Mutating a minibinder against a Salegentibacter intein splicing region

The target is an intein N-terminal splicing region from Salegentibacter, and the sequence used may be a single domain of it.

Target sequence: MMKKLILTGLLSIFAMNIGLAQTEEQVSAEISVWLSEHFSNESIMDMHVDLDDQEDAYEVKMSDGSEIEFDVEGHPTSIKSKKGFWPEALPENIANYLNTNHKDVKVLKYKKEEDGYEVKLANGTELEFDSNGQVHEEDD

The starting design is a helical minibinder of 90 residues: SHQEEQNAARMRRLEELREEIKARIAAIKAKIEAGEKVSFEEMEKLLVLNMDQNTLYLQLLRSGGPPNFPGLEELNQEVQQVLQAARRQQ

In silico complex, binder last:
């Protein structure tokens, strides 16, 4: 209850104080929530913000060397991790596929492309998903 | 424990971030009041520090740290307001 209430409170405060639009401040709060959830033991080492770059508006480097890029809406577009991360950080359809077909395997790389997604797993498997999140190529 | 030591370090870092954020808010407000332009670098740095603070606070909560960090909500509001004001001056 307390964790959920605090997270909801942060997002509500950003939205109320901004007024009309989903702004840089609300998106930045959502990125903070995302990082705290999926990179919970890592500190931010460096971050660059370029809102004119709609696909790579936020570039984040974490203390373990992980690199994450987010678009202007705060959605991850690139995740690179030498130690690996869990599929729950990825879009739901992709995460569901990986948890079903590659259970307990971490992801090393995720990249959103114009027409789909590329994923590399810690076990060496490389996958391509279409823009709907459906797998269409898998190279074990 | 290692987790308790991690959380103590997180708390110390949160206090440092709070003070730096407050100092940068004051500096930006002074420029706005004087009619001086606030650079993109100044605005970006404040935003990044605020994101760092919020990420660190949420990590502390997820790892069983103290649930209270007084003034965080108010500081977040002040960051938003000063960045909006700085952008209007552009």
């Amino acid at each position: 209850m307390m964790k959920k209430l605090i997270l909801t409170g942060l997002l509500s405060i950003f939205a109320m104080n901004i007024g009309l639009a989903q702004t840089e401040e609300q998106v930045s709060a959502e990125i903070s929530v995302w990082l705290s959830e999926h990179f919970s033991n890592e500190s931010i080492m460096d971050m660059h913000v370029d809102l004119d770059d709609q696909e790579d508006a936020y570039e984040v480097k974490m203390s373990d060397g992980s690199e994450i890029e987010f678009d202007v809406e705060g959605h991850p577009t690139s995740i690179k991790s030498k130690k690996g991360f869990w599929p729950e950080a990825l879009p739901e359809n992709i995460a569901n596929y990986l948890n079903t077909n590659h259970k307990d395997v971490k992801v090393l790389k995720y990249k959103k492309e114009e027409d789909g997604y590329e994923v590399k797993l810690a076990n060496g498997t490389e996958l391509e998903f279409d823009s709907n999140g459906q797998v269409h190529e898998e190279d074990d | 424990s290692h987790q308790e030591e991690q959380n103590a370090a997180r708390m110390r870092r949160l206090e440092e971030l709070r003070e730096e954020i407050k100092a940068r808010i004051a500096a930006i407000k002074a420029k706005i009041e004087a009619g001086e332009k606030v650079s993109f670098e100044e605005m970006e740095k404040l935003l990044v520090l605020n994101m760092d603070q919020n990420t660190l606070y949420l990590q502390l909560l997820r790892s069983g740290g103290p649930p209270n960090f007084p003034g965080l909500e108010e500081l977040n509001q002040e960051v938003q307001q000063v960045l909006q004001a700085a952008r209007r001056q552009q």

The site runs along a target helix from E24 to E37, through a loop from F39 to I44, and onto a strand from M47 to V49, with some N-terminal residues nearby. Every structure and every effect on binding described here comes from computational prediction, and none has been measured. Each trial mutates the parent sequence, meaning the best binder so far.

1. In binder helix 2, Q59 hydrogen-bonds to the target backbone at F39 and E42, while L61 rests against target I6. What does Q59R + L61D do? Prediction: the modelled interface deteriorates sharply. R59 keeps those bonds but stops packing on target S36, and D61 finds no lasting partner. Replacing a hydrophobic contact with a charge may be costly, though either mutation could be responsible.

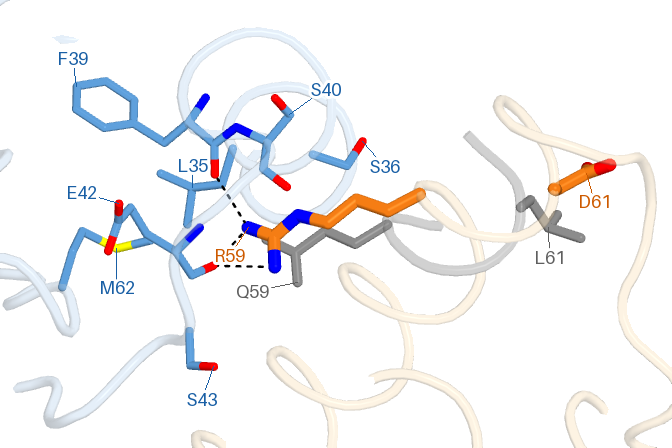
Q59R + L61D near target S36, F39, S40 and E42, with old side chains gray, new ones orange and target residues blue. The close-ups each come from a single predicted structure, whose polar contacts are dashed; the text goes by what most predictions agree on, which may be fewer bonds.

2. Binder T55, midway along helix 2, hydrogen-bonds to target S32 and packs against L35, S36 and I44. How does T55Y fare? Prediction: the modelled interface holds about level, and the parent sequence stays. The tyrosine reaches target M62 and bonds to the backbone of F39 and E42. However, binder Q59 loses its bond to target F39 and binder R10 its bond to target S40, so gains and losses probably cancel.

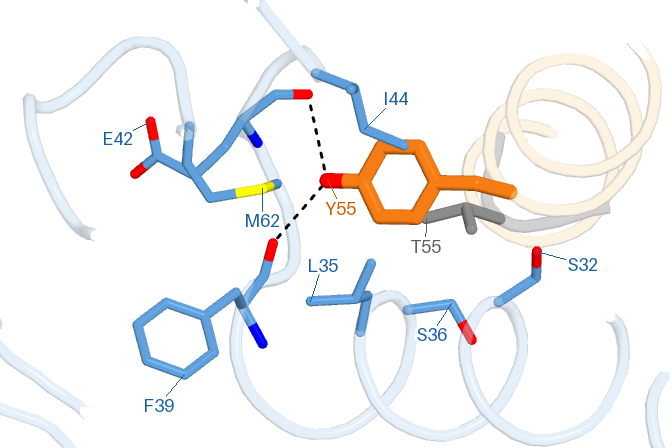
T55Y among target S32, L35, F39, E42 and M62.

3. Binder M51, in helix 2, nestles against target S28, I31, M47 and Y58. What follows from M51K? Prediction: a large deterioration of the modelled interface. The binder adopts a different pose, in which K51 has no persistent contact. A charged amine probably suits this largely nonpolar patch poorly.

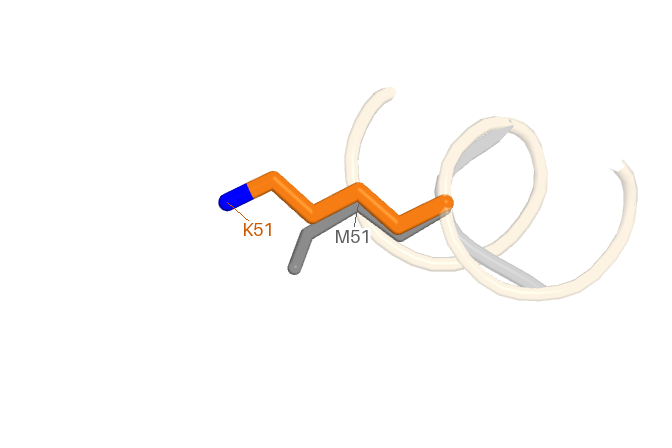
M51K with the old binder overlaid on the new pose, and no target residue near enough to draw.

4. Binder L61 lies against target I6. What is the effect of L61V? Prediction: the modelled interface improves, and this variant becomes the parent sequence. Valine keeps the hydrophobic contact with a shorter side chain. Since the partner is unchanged, the contacts do not explain the gain.

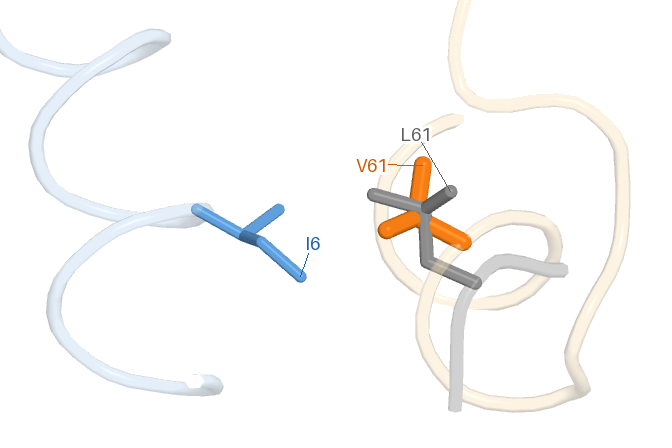
L61V beside target I6.

5. In helix 2, binder L47 touches target E24 and V49, and binder M51 occupies the patch around target I31. What happens with L47H + M51Y? Prediction: the modelled interface deteriorates greatly. No reliable binding arrangement emerges. Rigid, partly polar rings may fit badly where aliphatic chains sat, but their effects cannot be separated.

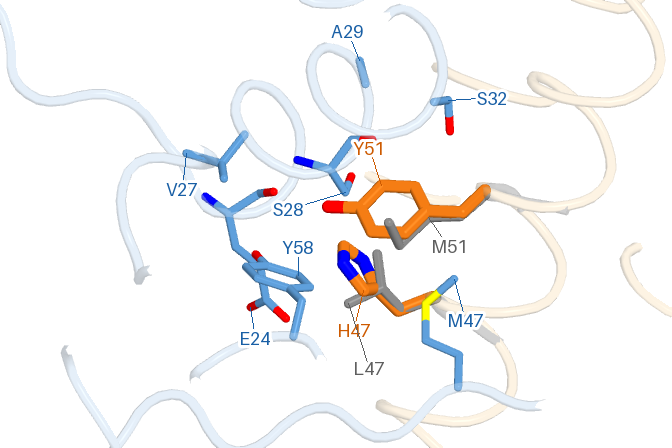
L47H + M51Y placed on the parent's pose, near target E24, S28, M47 and Y58.

6. Besides packing, binder M51 bonds through its backbone to target S32, while L83 in binder helix 3 only grazes target E25. What comes of M51P + L83V? Prediction: the modelled interface deteriorates severely. The binder's placement becomes uncertain. Proline is the likelier cause, since it removes the long side chain and tends to disrupt helices, although it is not tested alone.

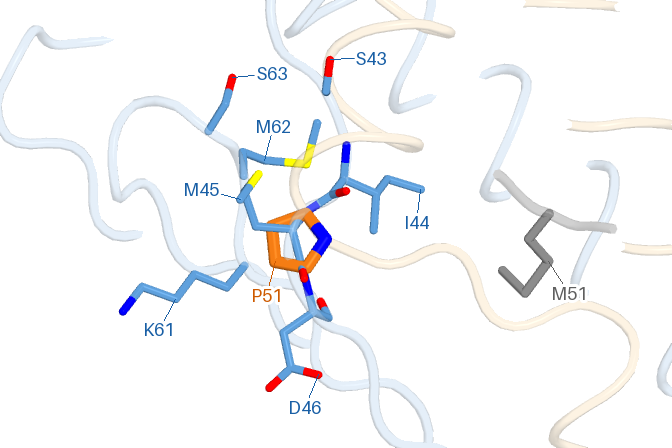
M51P placed on the parent's pose, near target S43, I44, M45 and M62.

7. Binder L58, in helix 2, packs against target L7, L10, V33 and S36, and its neighbour Q59 bonds to the target loop. How does L58I + Q59K compare? Prediction: there is a steep deterioration in the modelled interface. No dependable pose is found. Isoleucine branches closer to the backbone, and lysine cannot both donate and accept hydrogen bonds as glutamine does, so either could spoil the fit.

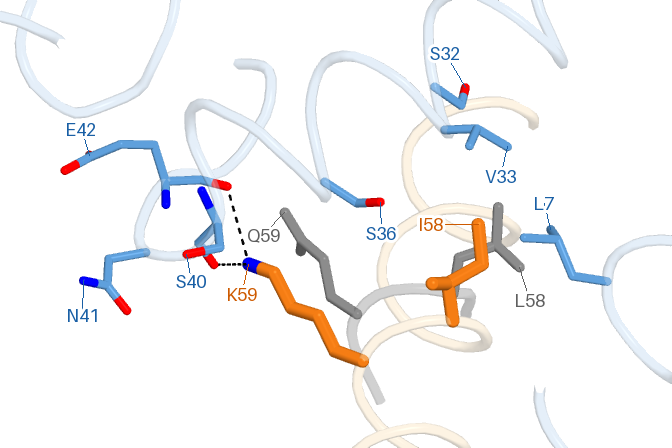
L58I + Q59K near target L7, V33, S36 and E42.

8. Binder R62, late in helix 2, hydrogen-bonds to target S36 and lies against E37. What does R62N change? Prediction: the modelled interface deteriorates. Asparagine engages target K3 instead, and binder V61 loses target I6. Arginine's reach and positive charge probably suit the acidic end of the target helix better.

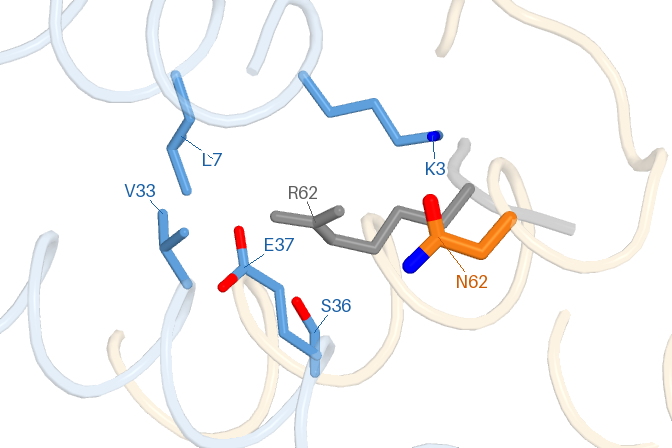
R62N with target K3, S36 and E37.

9. In helix 2, binder L49 has no regular target partner, whereas Q59 bonds to the backbone of target F39 and E42. What results from L49A + Q59K? Prediction: the modelled interface deteriorates heavily. Again the binder has no convincing placement. Q59K is shared with trial 7, which casts suspicion on lysine, but L49A might also weaken the binder's own packing.

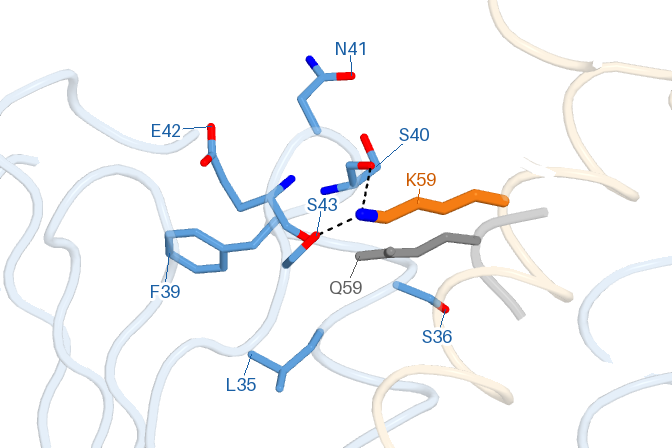
Q59K near target S36, F39, S40 and E42.

10. R10, in binder helix 1, bonds to the backbone of target S40, and binder R62 meets target S36 and E37. What does R10H + R62H bring? Prediction: a major deterioration of the modelled interface. H10 merely brushes target S43, while H62 still bonds to S36 but loses E37. The shorter, mostly neutral histidines seem unable to cover the same ground.

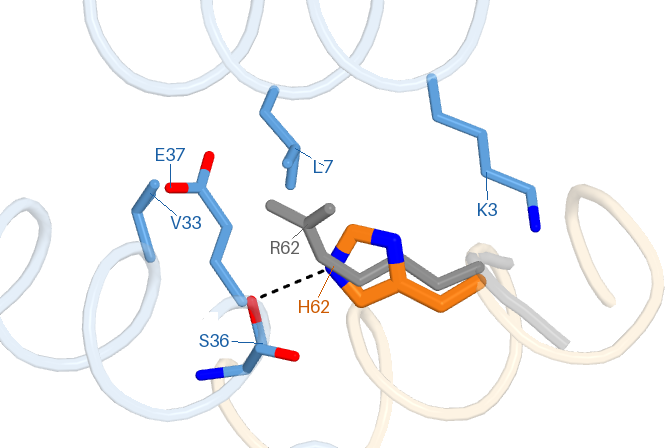
R62H near target V33, S36 and E37.

11. Binder T55 bonds to target S32, and R87 in binder helix 3 forms salt bridges with target E24 and E25. How does T55L + R87I turn out? Prediction: the modelled interface deteriorates substantially. Leucine packs against target L35 and I44 without the S32 bond, and I87 has no stable contact. Because position 55 tolerated tyrosine, the lost charge pairing is a plausible, though unisolated, cause.

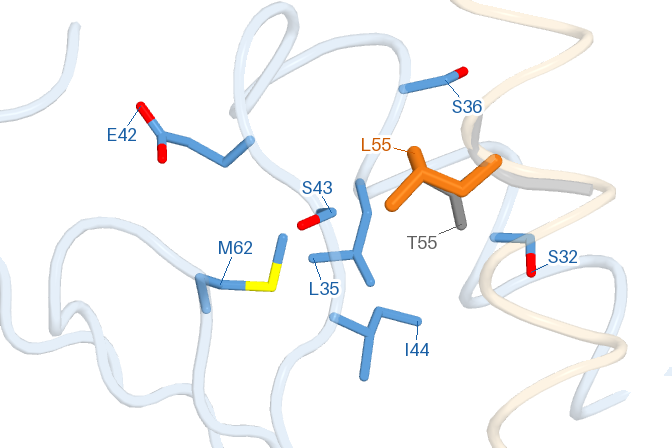
T55L with the old binder overlaid on the new pose, near target S32, L35 and I44.

12. Binder N54, in helix 2, lightly touches target L10, F14 and S32, while binder Q59 bonds to the loop backbone. What follows from N54D + Q59M? Prediction: the modelled interface deteriorates by a wide margin. The pose shifts, D54 only skims target S32, and M59 packs against the loop without hydrogen bonds. Losing those bonds may matter, as may adding a negative charge against an acidic target.

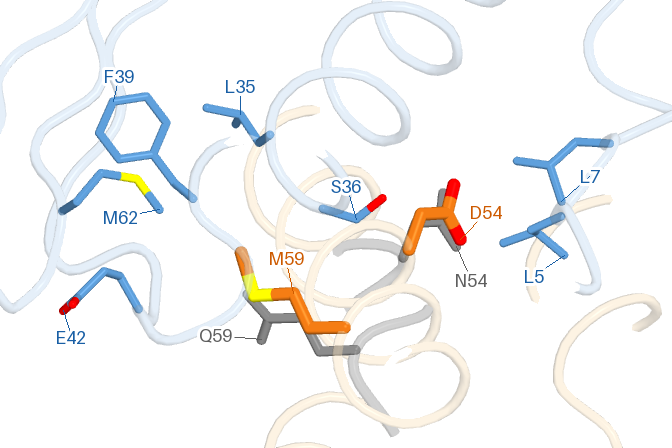
N54D + Q59M near target L7, S36, F39 and E42.

13. Binder E44, early in helix 2, packs on target V49 and bonds to its backbone. What does E44Q do? Prediction: the modelled interface deteriorates. Glutamine retains the packing but loses the bond. As the two side chains are similar in size, the carboxylate is probably the better acceptor for a backbone NH on this strand.

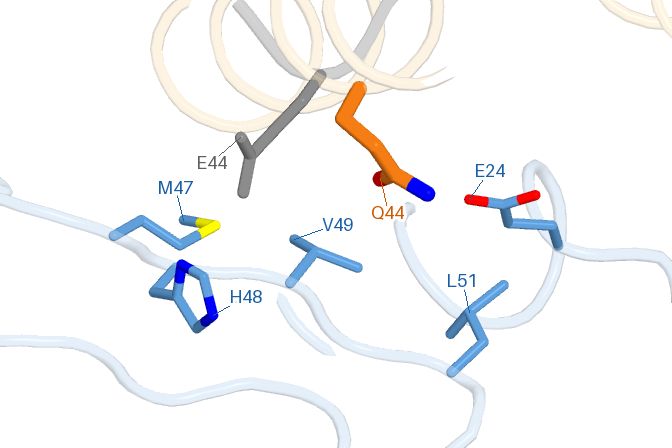
E44Q beside target M47, H48 and V49.

14. Binder M51 sits against target S28, I31, M47 and Y58. What is the outcome of M51W? Prediction: the modelled interface deteriorates drastically. No trustworthy pose is obtained. Together with the other substitutions here, this suggests that hydrophobicity is not enough, and that the patch needs a slim, flexible chain.

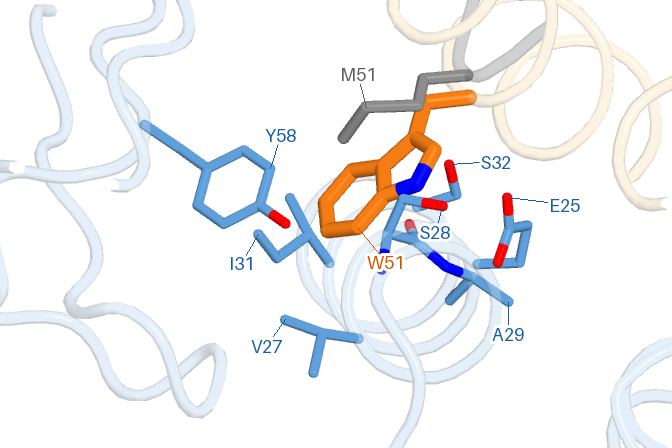
M51W placed on the parent's pose, near target S28, I31, S32 and Y58.

15. Binder R10 reaches the backbone of target S40, and binder R62 spans target S36 and E37. How does R10S + R62H fare? Prediction: the deterioration of the modelled interface is large. S10 makes no sustained contact, and H62 rests on target K3 and S36 without a hydrogen bond. Every replacement tried at 62 loses E37, which may contribute, while position 10 is never changed alone.

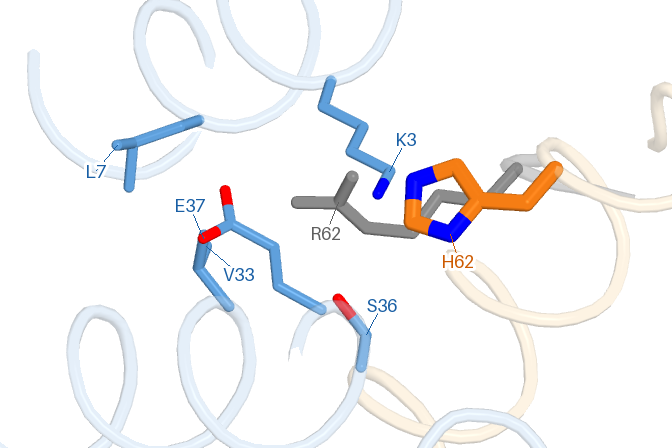
R62H near target K3, S36 and E37.

16. In helix 2, binder V48 packs against target M47, and binder L56 has no consistent partner. What happens with V48A + L56V? Prediction: the modelled interface improves, so both mutations join the parent sequence. A48 still touches target M47, and V56 grazes target S43. Binder Q6 and R10 gain bonds to target N41, and binder F40 meets target V49, although the bond from binder T55 to target S32 disappears. Smaller side chains may let the binder settle closer to the loop and strand, but neither mutation can be credited alone.

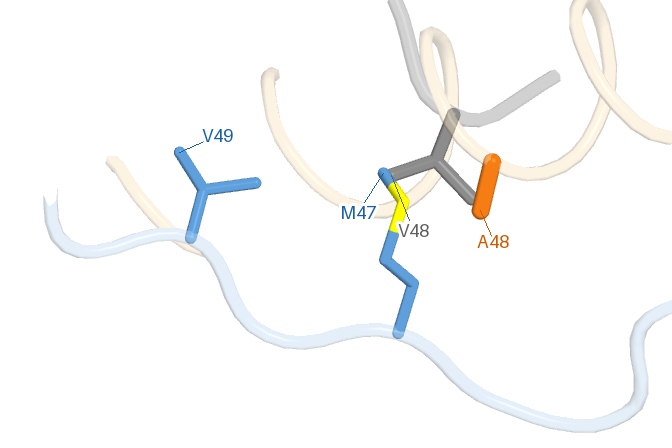
V48A beside target M47 and V49.

17. Binder E44 now packs on target H48 and V49 while bonding to the V49 backbone. What comes of E44F? Prediction: the modelled interface deteriorates. The ring lies on target V49, D50 and L51, the pose shifts, and binder Q6 and R10 lose target N41. As with glutamine, the backbone bond is gone, and the new packing apparently cannot replace it.

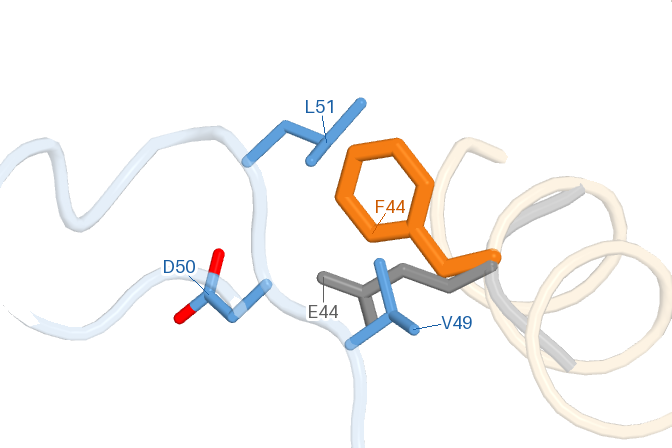
E44F with the old binder overlaid on the new pose, near target V49, D50 and L51.

The best design comes from trial 16 and carries V48A + L56V + L61V. Its modelled interface is confidently predicted and greatly improved over the start.

Final sequence: SHQEEQNAARMRRLEELREEIKARIAAIKAKIEAGEKVSFEEMEKLLALNMDQNTVYLQLVRSGGPPNFPGLEELNQEVQQVLQAARRQQ

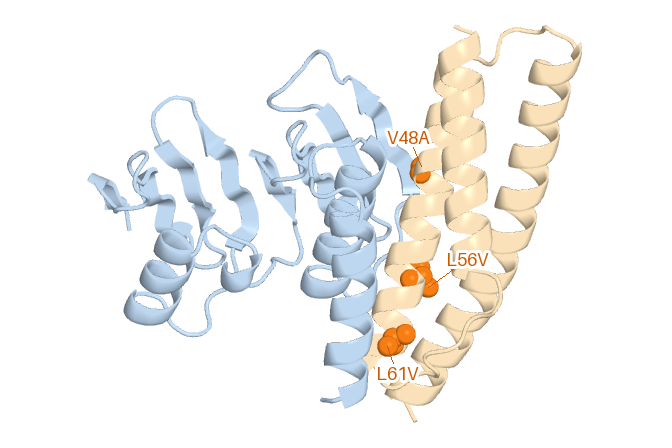
The final complex, with the target pale blue, the binder pale orange and the side chains that differ from the start as orange spheres.

For this target, the predictions favor a binder whose second helix carries most of the interface. Single mutations support a flexible methionine at binder position 51 against target I31 and M47, a glutamate at 44 for the backbone of target V49, and an arginine at 62 beside target S36 and E37. Paired mutations suggest, less firmly, keeping binder Q59 and R10 for the target loop, L47 and L58 for hydrophobic packing, and R87 opposite target E24.

The predictions also favor compact nonpolar residues at binder positions 48 and 56, tested together, and valine at 61, although V61 has no steady target contact in the final model. Position 55 accepts threonine or tyrosine. The changes to avoid are a charge or a ring at 51, loss of the carboxylate at 44, and shortening of the arginines that reach the target's loop and acidic residues.